The starting design is a 63-residue minibinder with three helices and a short C-terminal tail, set against the UPF0311 protein DK419_21625, or possibly one domain of it.

Target sequence: MDAPLPLRTEFLFRMSLTVGAPQAVGPSRGTDLRVVPVTGGTVSGPRLTAEVLPGPAGDWLRVEPDGTTHLDVRLTLRASGGALVYCHYTGLRAGPPEVLARLGRGEAVAPEDYYFRTALHFETGAPDLAWLTRILAVGVGQRLPQGPVYDVYGVM

Starting binder: NRRSEALRELRDRMNEQEKLDVFEVLSEGYQEAKKRASGEEAERLDELYADYIFDLGLGDFLV

The binder's second helix lies along the target's Val19 to Pro22 stretch. Its third helix rests against target Pro145 and Gln146 and reaches Gly106 and Glu107. The tail hydrogen-bonds through its backbone to target Arg34, Gly104 and Arg143, and ends with the binder's Val63 among target Val19, Val36 and Pro148.

All structures and binding effects here are computed and would need experiments to confirm them. Each candidate is compared with its parent sequence, the best design up to that point.

## Histidine at 46

What's the likely effect of Asp46His? Likely a large loss in binding. Asp46, on the binder's third helix, sits against target Gln146, and with histidine the binder cannot be placed reliably. The small acidic side chain may suit this polar neighbor better than a ring.

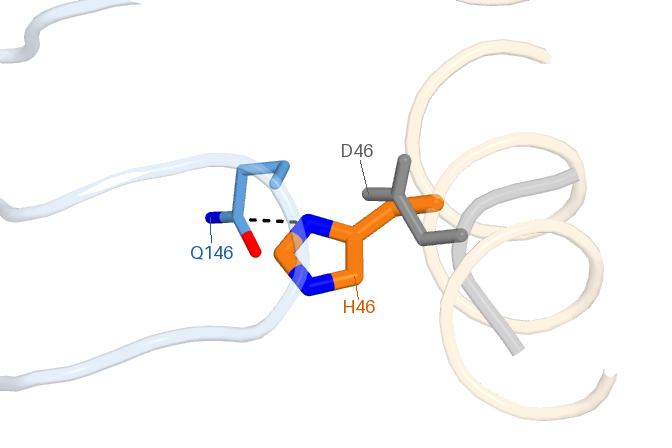
Asp46His beside target Gln146, with the old side chain gray, the new one orange and target residues blue. In every panel, a dashed line is a polar contact in that particular model; the text follows the consensus of the predictions, so the two can differ.

## Phenylalanine at 62

Is Leu62Phe neutral for binding? No, it is predicted to be very detrimental. In the tail, Leu62 touches target Pro145 while its backbone hydrogen-bonds to target Arg143. Phenylalanine leaves the binding mode uncertain despite being hydrophobic too, which suggests that shape matters here.

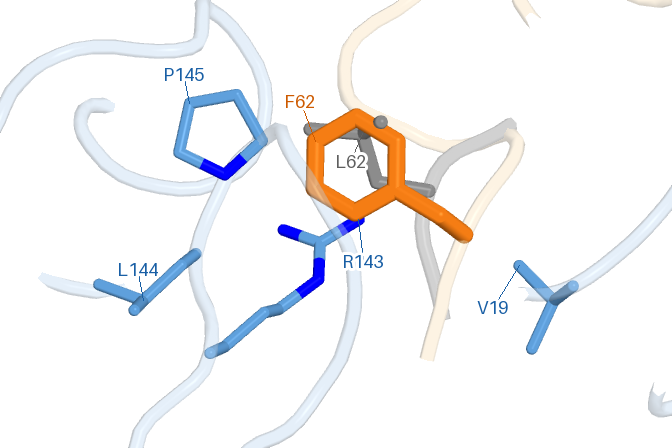
Leu62Phe with target Val19, Arg143, Leu144 and Pro145.

## Positions 24 and 46

Does Glu24Leu + Asp46Ser undermine what the parent sequence does well? Yes, predicted binding falls sharply. Glu24 meets target Ala21 and Asp46 meets target Gln146, but the candidate has no dependable arrangement on the target. Both mutations remove a negative charge, and either could be responsible.

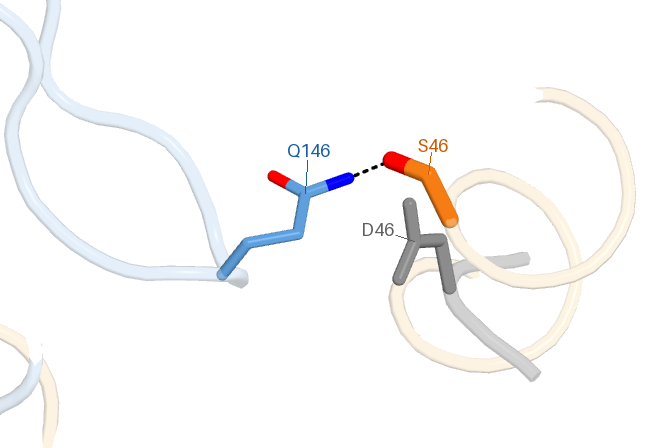
Asp46Ser, one of the pair, beside target Gln146.

## Positions 31 and 61

Which way does Gln31Asp + Phe61Leu shift affinity? Downward, by prediction. Gln31 hydrogen-bonds to the backbone of target Val19, and Phe61 lies against target Pro22. Aspartate is shorter and cannot donate a side-chain hydrogen bond, while leucine lacks an aromatic face. The candidate's placement is uncertain, and the two effects cannot be separated.

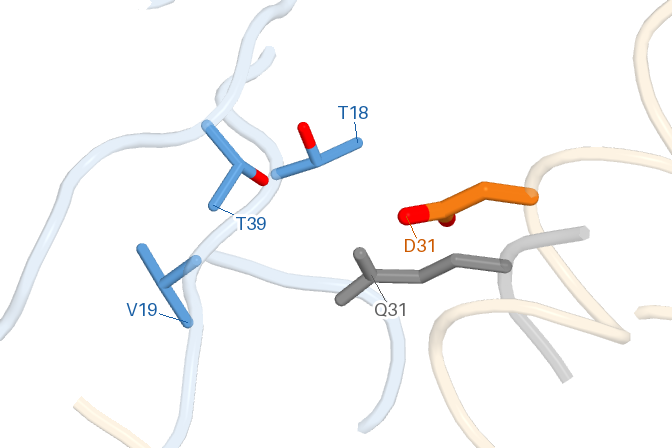
Gln31Asp, one of the pair, with target Thr18, Val19 and Thr39.

## Lysine at 62

Does Leu62Lys compromise binding? Yes, it is expected to do so severely. Leucine's contacts with target Pro145 and Arg143 give way to an unresolved binding mode. A positive charge near that arginine may be unwelcome, though phenylalanine's result shows that an uncharged replacement can also fare badly.

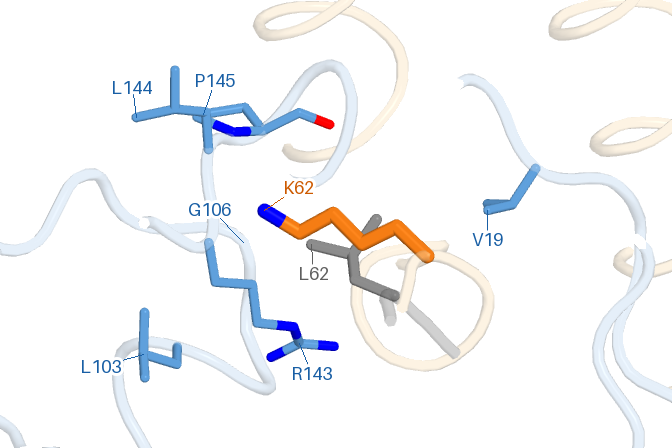
Leu62Lys with target residues including Leu103, Arg143 and Pro145.

## Leucine at 31

What is Gln31Leu likely to do? Weaken binding greatly, in the prediction. Leucine's side chain cannot replace glutamine's hydrogen bond to the backbone of target Val19, and no trustworthy placement emerges. That bond plausibly helps position the second helix.

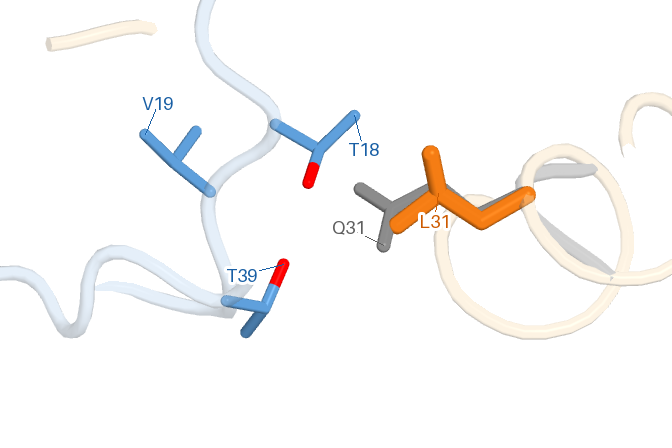
Gln31Leu, laid onto the earlier design's pose, with target Thr18, Val19 and Thr39.

## Leucine at 54

Is Phe54Leu a neutral change? No, it is predicted to be beneficial. Phe54, on the third helix, lies against target Gly106 and Glu107, and leucine keeps only the Glu107 contact. A smaller hydrophobic group may settle more easily against this loop. This candidate becomes the parent sequence.

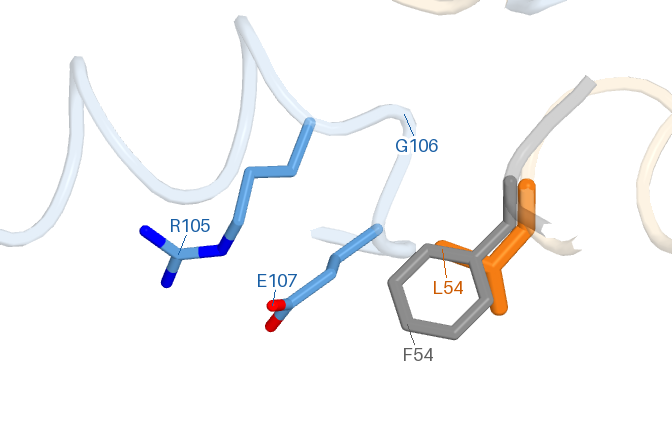
Phe54Leu with target Arg105, Gly106 and Glu107.

## Positions 54 and 63

Does Leu54Val + Val63Ile undermine the new parent sequence? Yes, modelled binding is far weaker. In the parent, Leu54 touches target Glu107, while Val63 sits in its hydrophobic patch with backbone hydrogen bonds to target Arg93 and Arg143. The candidate cannot be positioned with confidence. Valine is shorter than leucine and less suited to helices, but either mutation could be the cause.

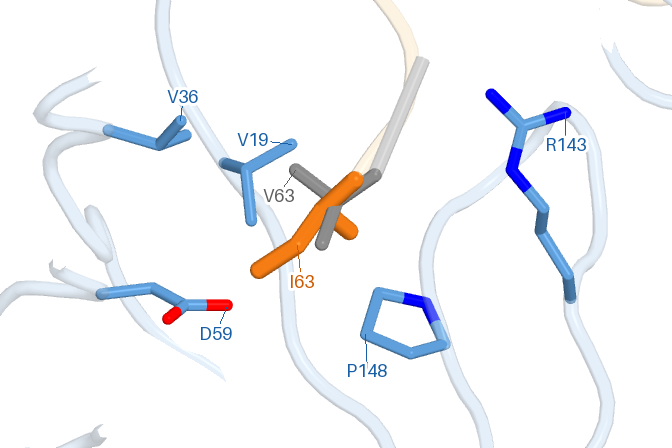
Val63Ile, one of the pair, with target Val19, Val36, Asp59, Arg143 and Pro148.

## Positions 9 and 27

In which direction does Glu9Arg + Ser27Met move affinity? Upward; affinity likely rises. Position 9, on the first helix, has no lasting target contact with either residue. Ser27 has none either, but Met27 reaches from the second helix to target Gly20 and Ala21. Elsewhere, Gln31 loses a contact with target Thr18, and Tyr49 one with target Gln146.

Methionine covering this small nonpolar surface is the more obvious explanation, though neither mutation is tested alone. Both carry forward.

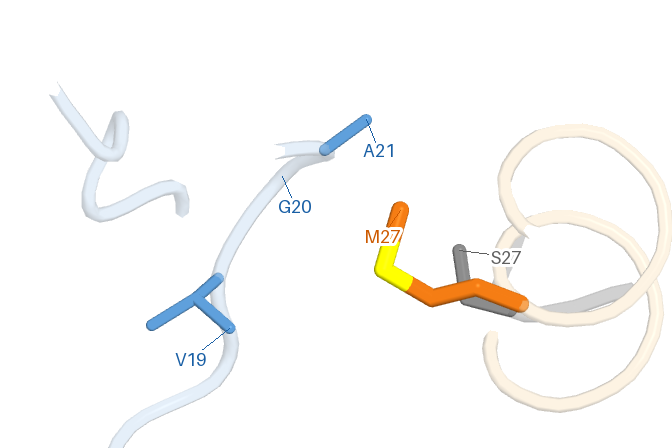
Ser27Met, one of the pair, with target Val19, Gly20 and Ala21.

## Tryptophan at 61

Does Phe61Trp compromise binding? No, predicted binding stays about the same. The larger ring keeps target Pro22 and adds target Ala24 and Arg34, while the binder's Phe23 loses touch with target Ala21. These changes may offset each other. The parent sequence keeps Phe61.

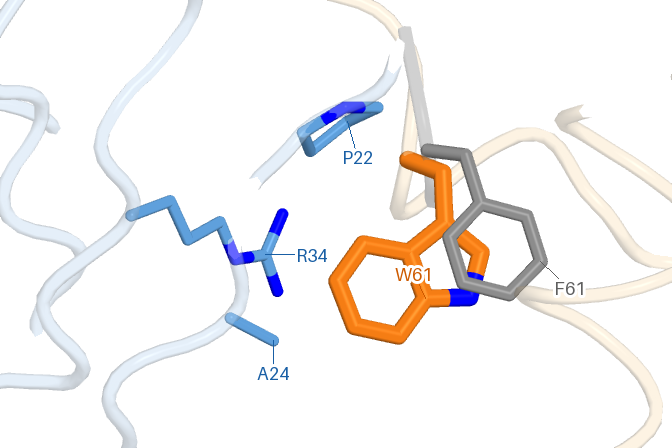
Phe61Trp with target Pro22, Ala24 and Arg34.

## Methionine at 54

What's the likely effect of Leu54Met? Likely a loss in binding. Both residues touch target Glu107, so the contacts don't explain it. Leucine's compact, branched shape may fit better than either flexible methionine or bulky phenylalanine, and it stays.

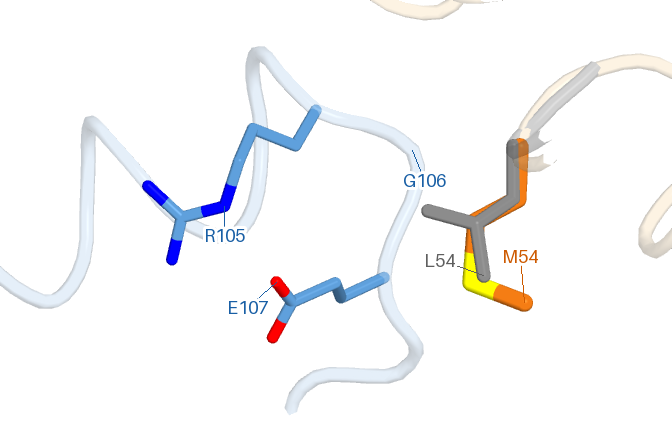
Leu54Met with target Arg105, Gly106 and Glu107.

## Isoleucine at 63

Is Val63Ile neutral on its own? No, it is computed to be detrimental. Isoleucine retains valine's contacts and backbone hydrogen bonds, and also reaches target Asp59 and Leu61. Touching more is evidently not enough, perhaps because added bulk on a side chain that branches near the backbone is hard to accommodate. Val63 stays.

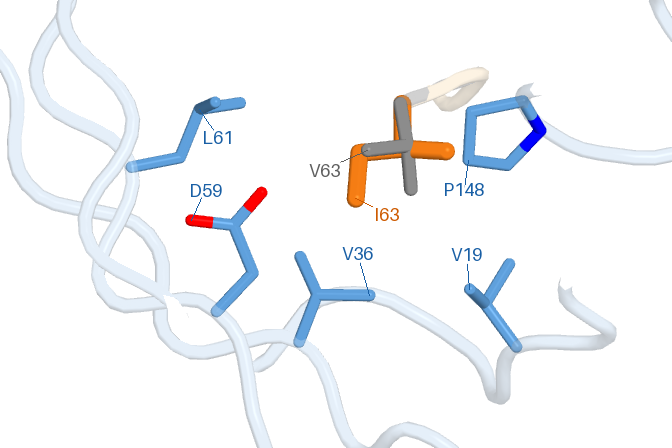
Val63Ile with target Val19, Val36, Asp59, Leu61 and Pro148.

## Methionine at 23

Does Phe23Met undermine the parent sequence's hold? No, it keeps pace in the prediction. Phe23, on the second helix, covers target Ala21 and Pro22, whereas methionine only grazes Ala21. Meanwhile, Met27 gains target Val19 and Leu54 gains target Gly106, which may compensate. The mutation is not carried forward.

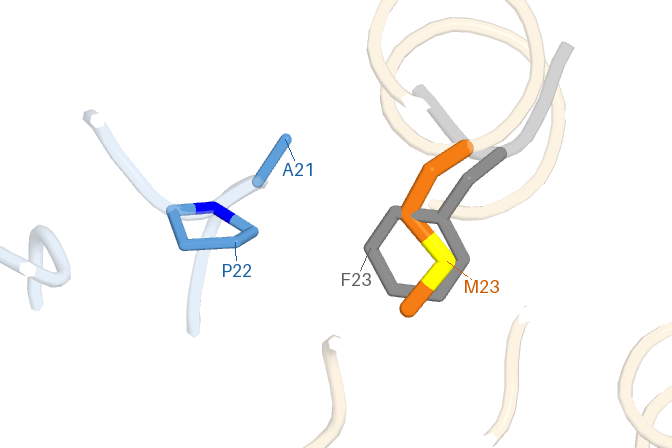
Phe23Met with target Ala21 and Pro22.

## Phenylalanine at 49

Which way does Tyr49Phe shift affinity? Downward, with a steep predicted drop. Without its hydroxyl, this third-helix ring still touches target Pro145 and adds target Gln146, but Met27 loses target Gly20 and Ala21. The hydroxyl has no evident bond to the target, so it may act indirectly, perhaps by influencing how the helices sit. Tyr49 stays.

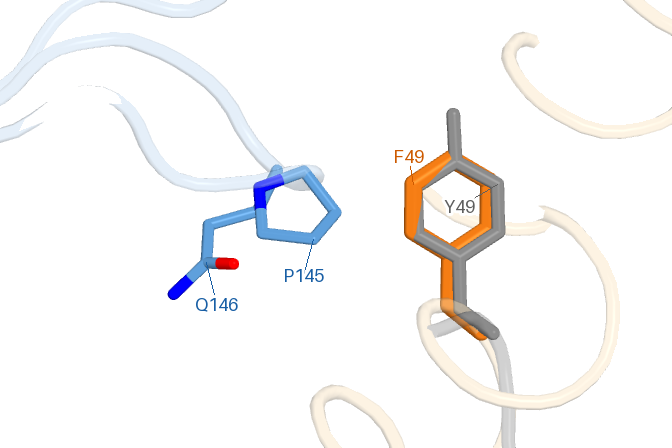
Tyr49Phe with target Pro145 and Gln146.

## Methionine at 63

Does Val63Met compromise binding? It doesn't; it is predicted to strengthen it. Methionine keeps target Val19, Val36 and Pro148 and extends to target Asp59. Its backbone hydrogen bond to target Arg93 remains, though the one to Arg143 goes.

Isoleucine also reaches Asp59, so that contact alone cannot explain the gain. More plausibly, an unbranched, flexible chain adapts better to this patch. This candidate becomes the parent sequence.

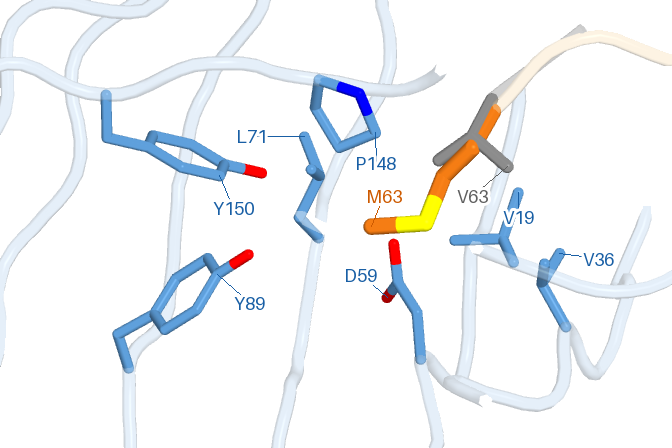
Val63Met with target residues including Val19, Val36, Asp59 and Pro148.

## Arginine at 62

What is Leu62Arg likely to do? Weaken binding substantially, by prediction. Arginine keeps leucine's contacts and adds a hydrogen bond to the backbone of target Leu103, but brings positive charge close to target Arg143. The binder's Asp60 loses its salt bridge to target Arg34, and Phe23 loses target Ala21.

Met27, Leu54 and Asp60 pick up contacts with target Val19, Gly106 and Gly104, respectively, but repulsion and the broken salt bridge probably outweigh them. Leu62 stays.

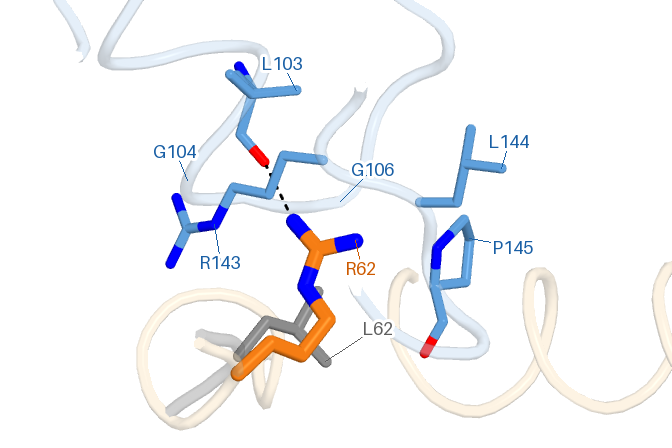
Leu62Arg with target residues including Leu103, Gly104, Arg143 and Pro145.

## What this target wants

The best design carries Glu9Arg + Ser27Met + Phe54Leu + Val63Met. It is predicted to bind far better than the start, with a confidently modelled interface.

Final binder: NRRSEALRRLRDRMNEQEKLDVFEVLMEGYQEAKKRASGEEAERLDELYADYILDLGLGDFLM

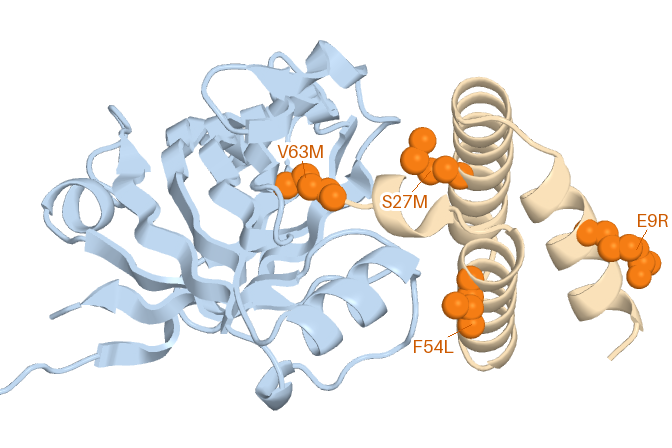
The final complex, with the target pale blue, the binder pale orange and side chains that differ from the start as orange spheres.

On the binder's second helix, the predictions favor largely nonpolar cover for target Gly20 to Pro22, with Gln31 bonding to the backbone of target Val19. Met27 contributes to that cover, though its predicted benefit is not separated from Arg9's. Position 23 accepts phenylalanine or methionine.

On the third helix, they favor small, acidic Asp46 beside target Gln146, tyrosine with its hydroxyl at 49 against target Pro145, and leucine at 54 against target Glu107.

In the tail, they favor keeping the backbone hydrogen bonds to the target's arginines and the salt bridge from Asp60 to target Arg34. Position 61 takes either aromatic ring tried, 62 prefers leucine, and 63 does best with flexible methionine.

The predictions argue against positive charge or phenylalanine at 62, leucine at 31, histidine at 46, phenylalanine at 49, methionine at 54 and isoleucine at 63. Throughout, a side chain's shape and charge appear to matter more than how much of the target it touches.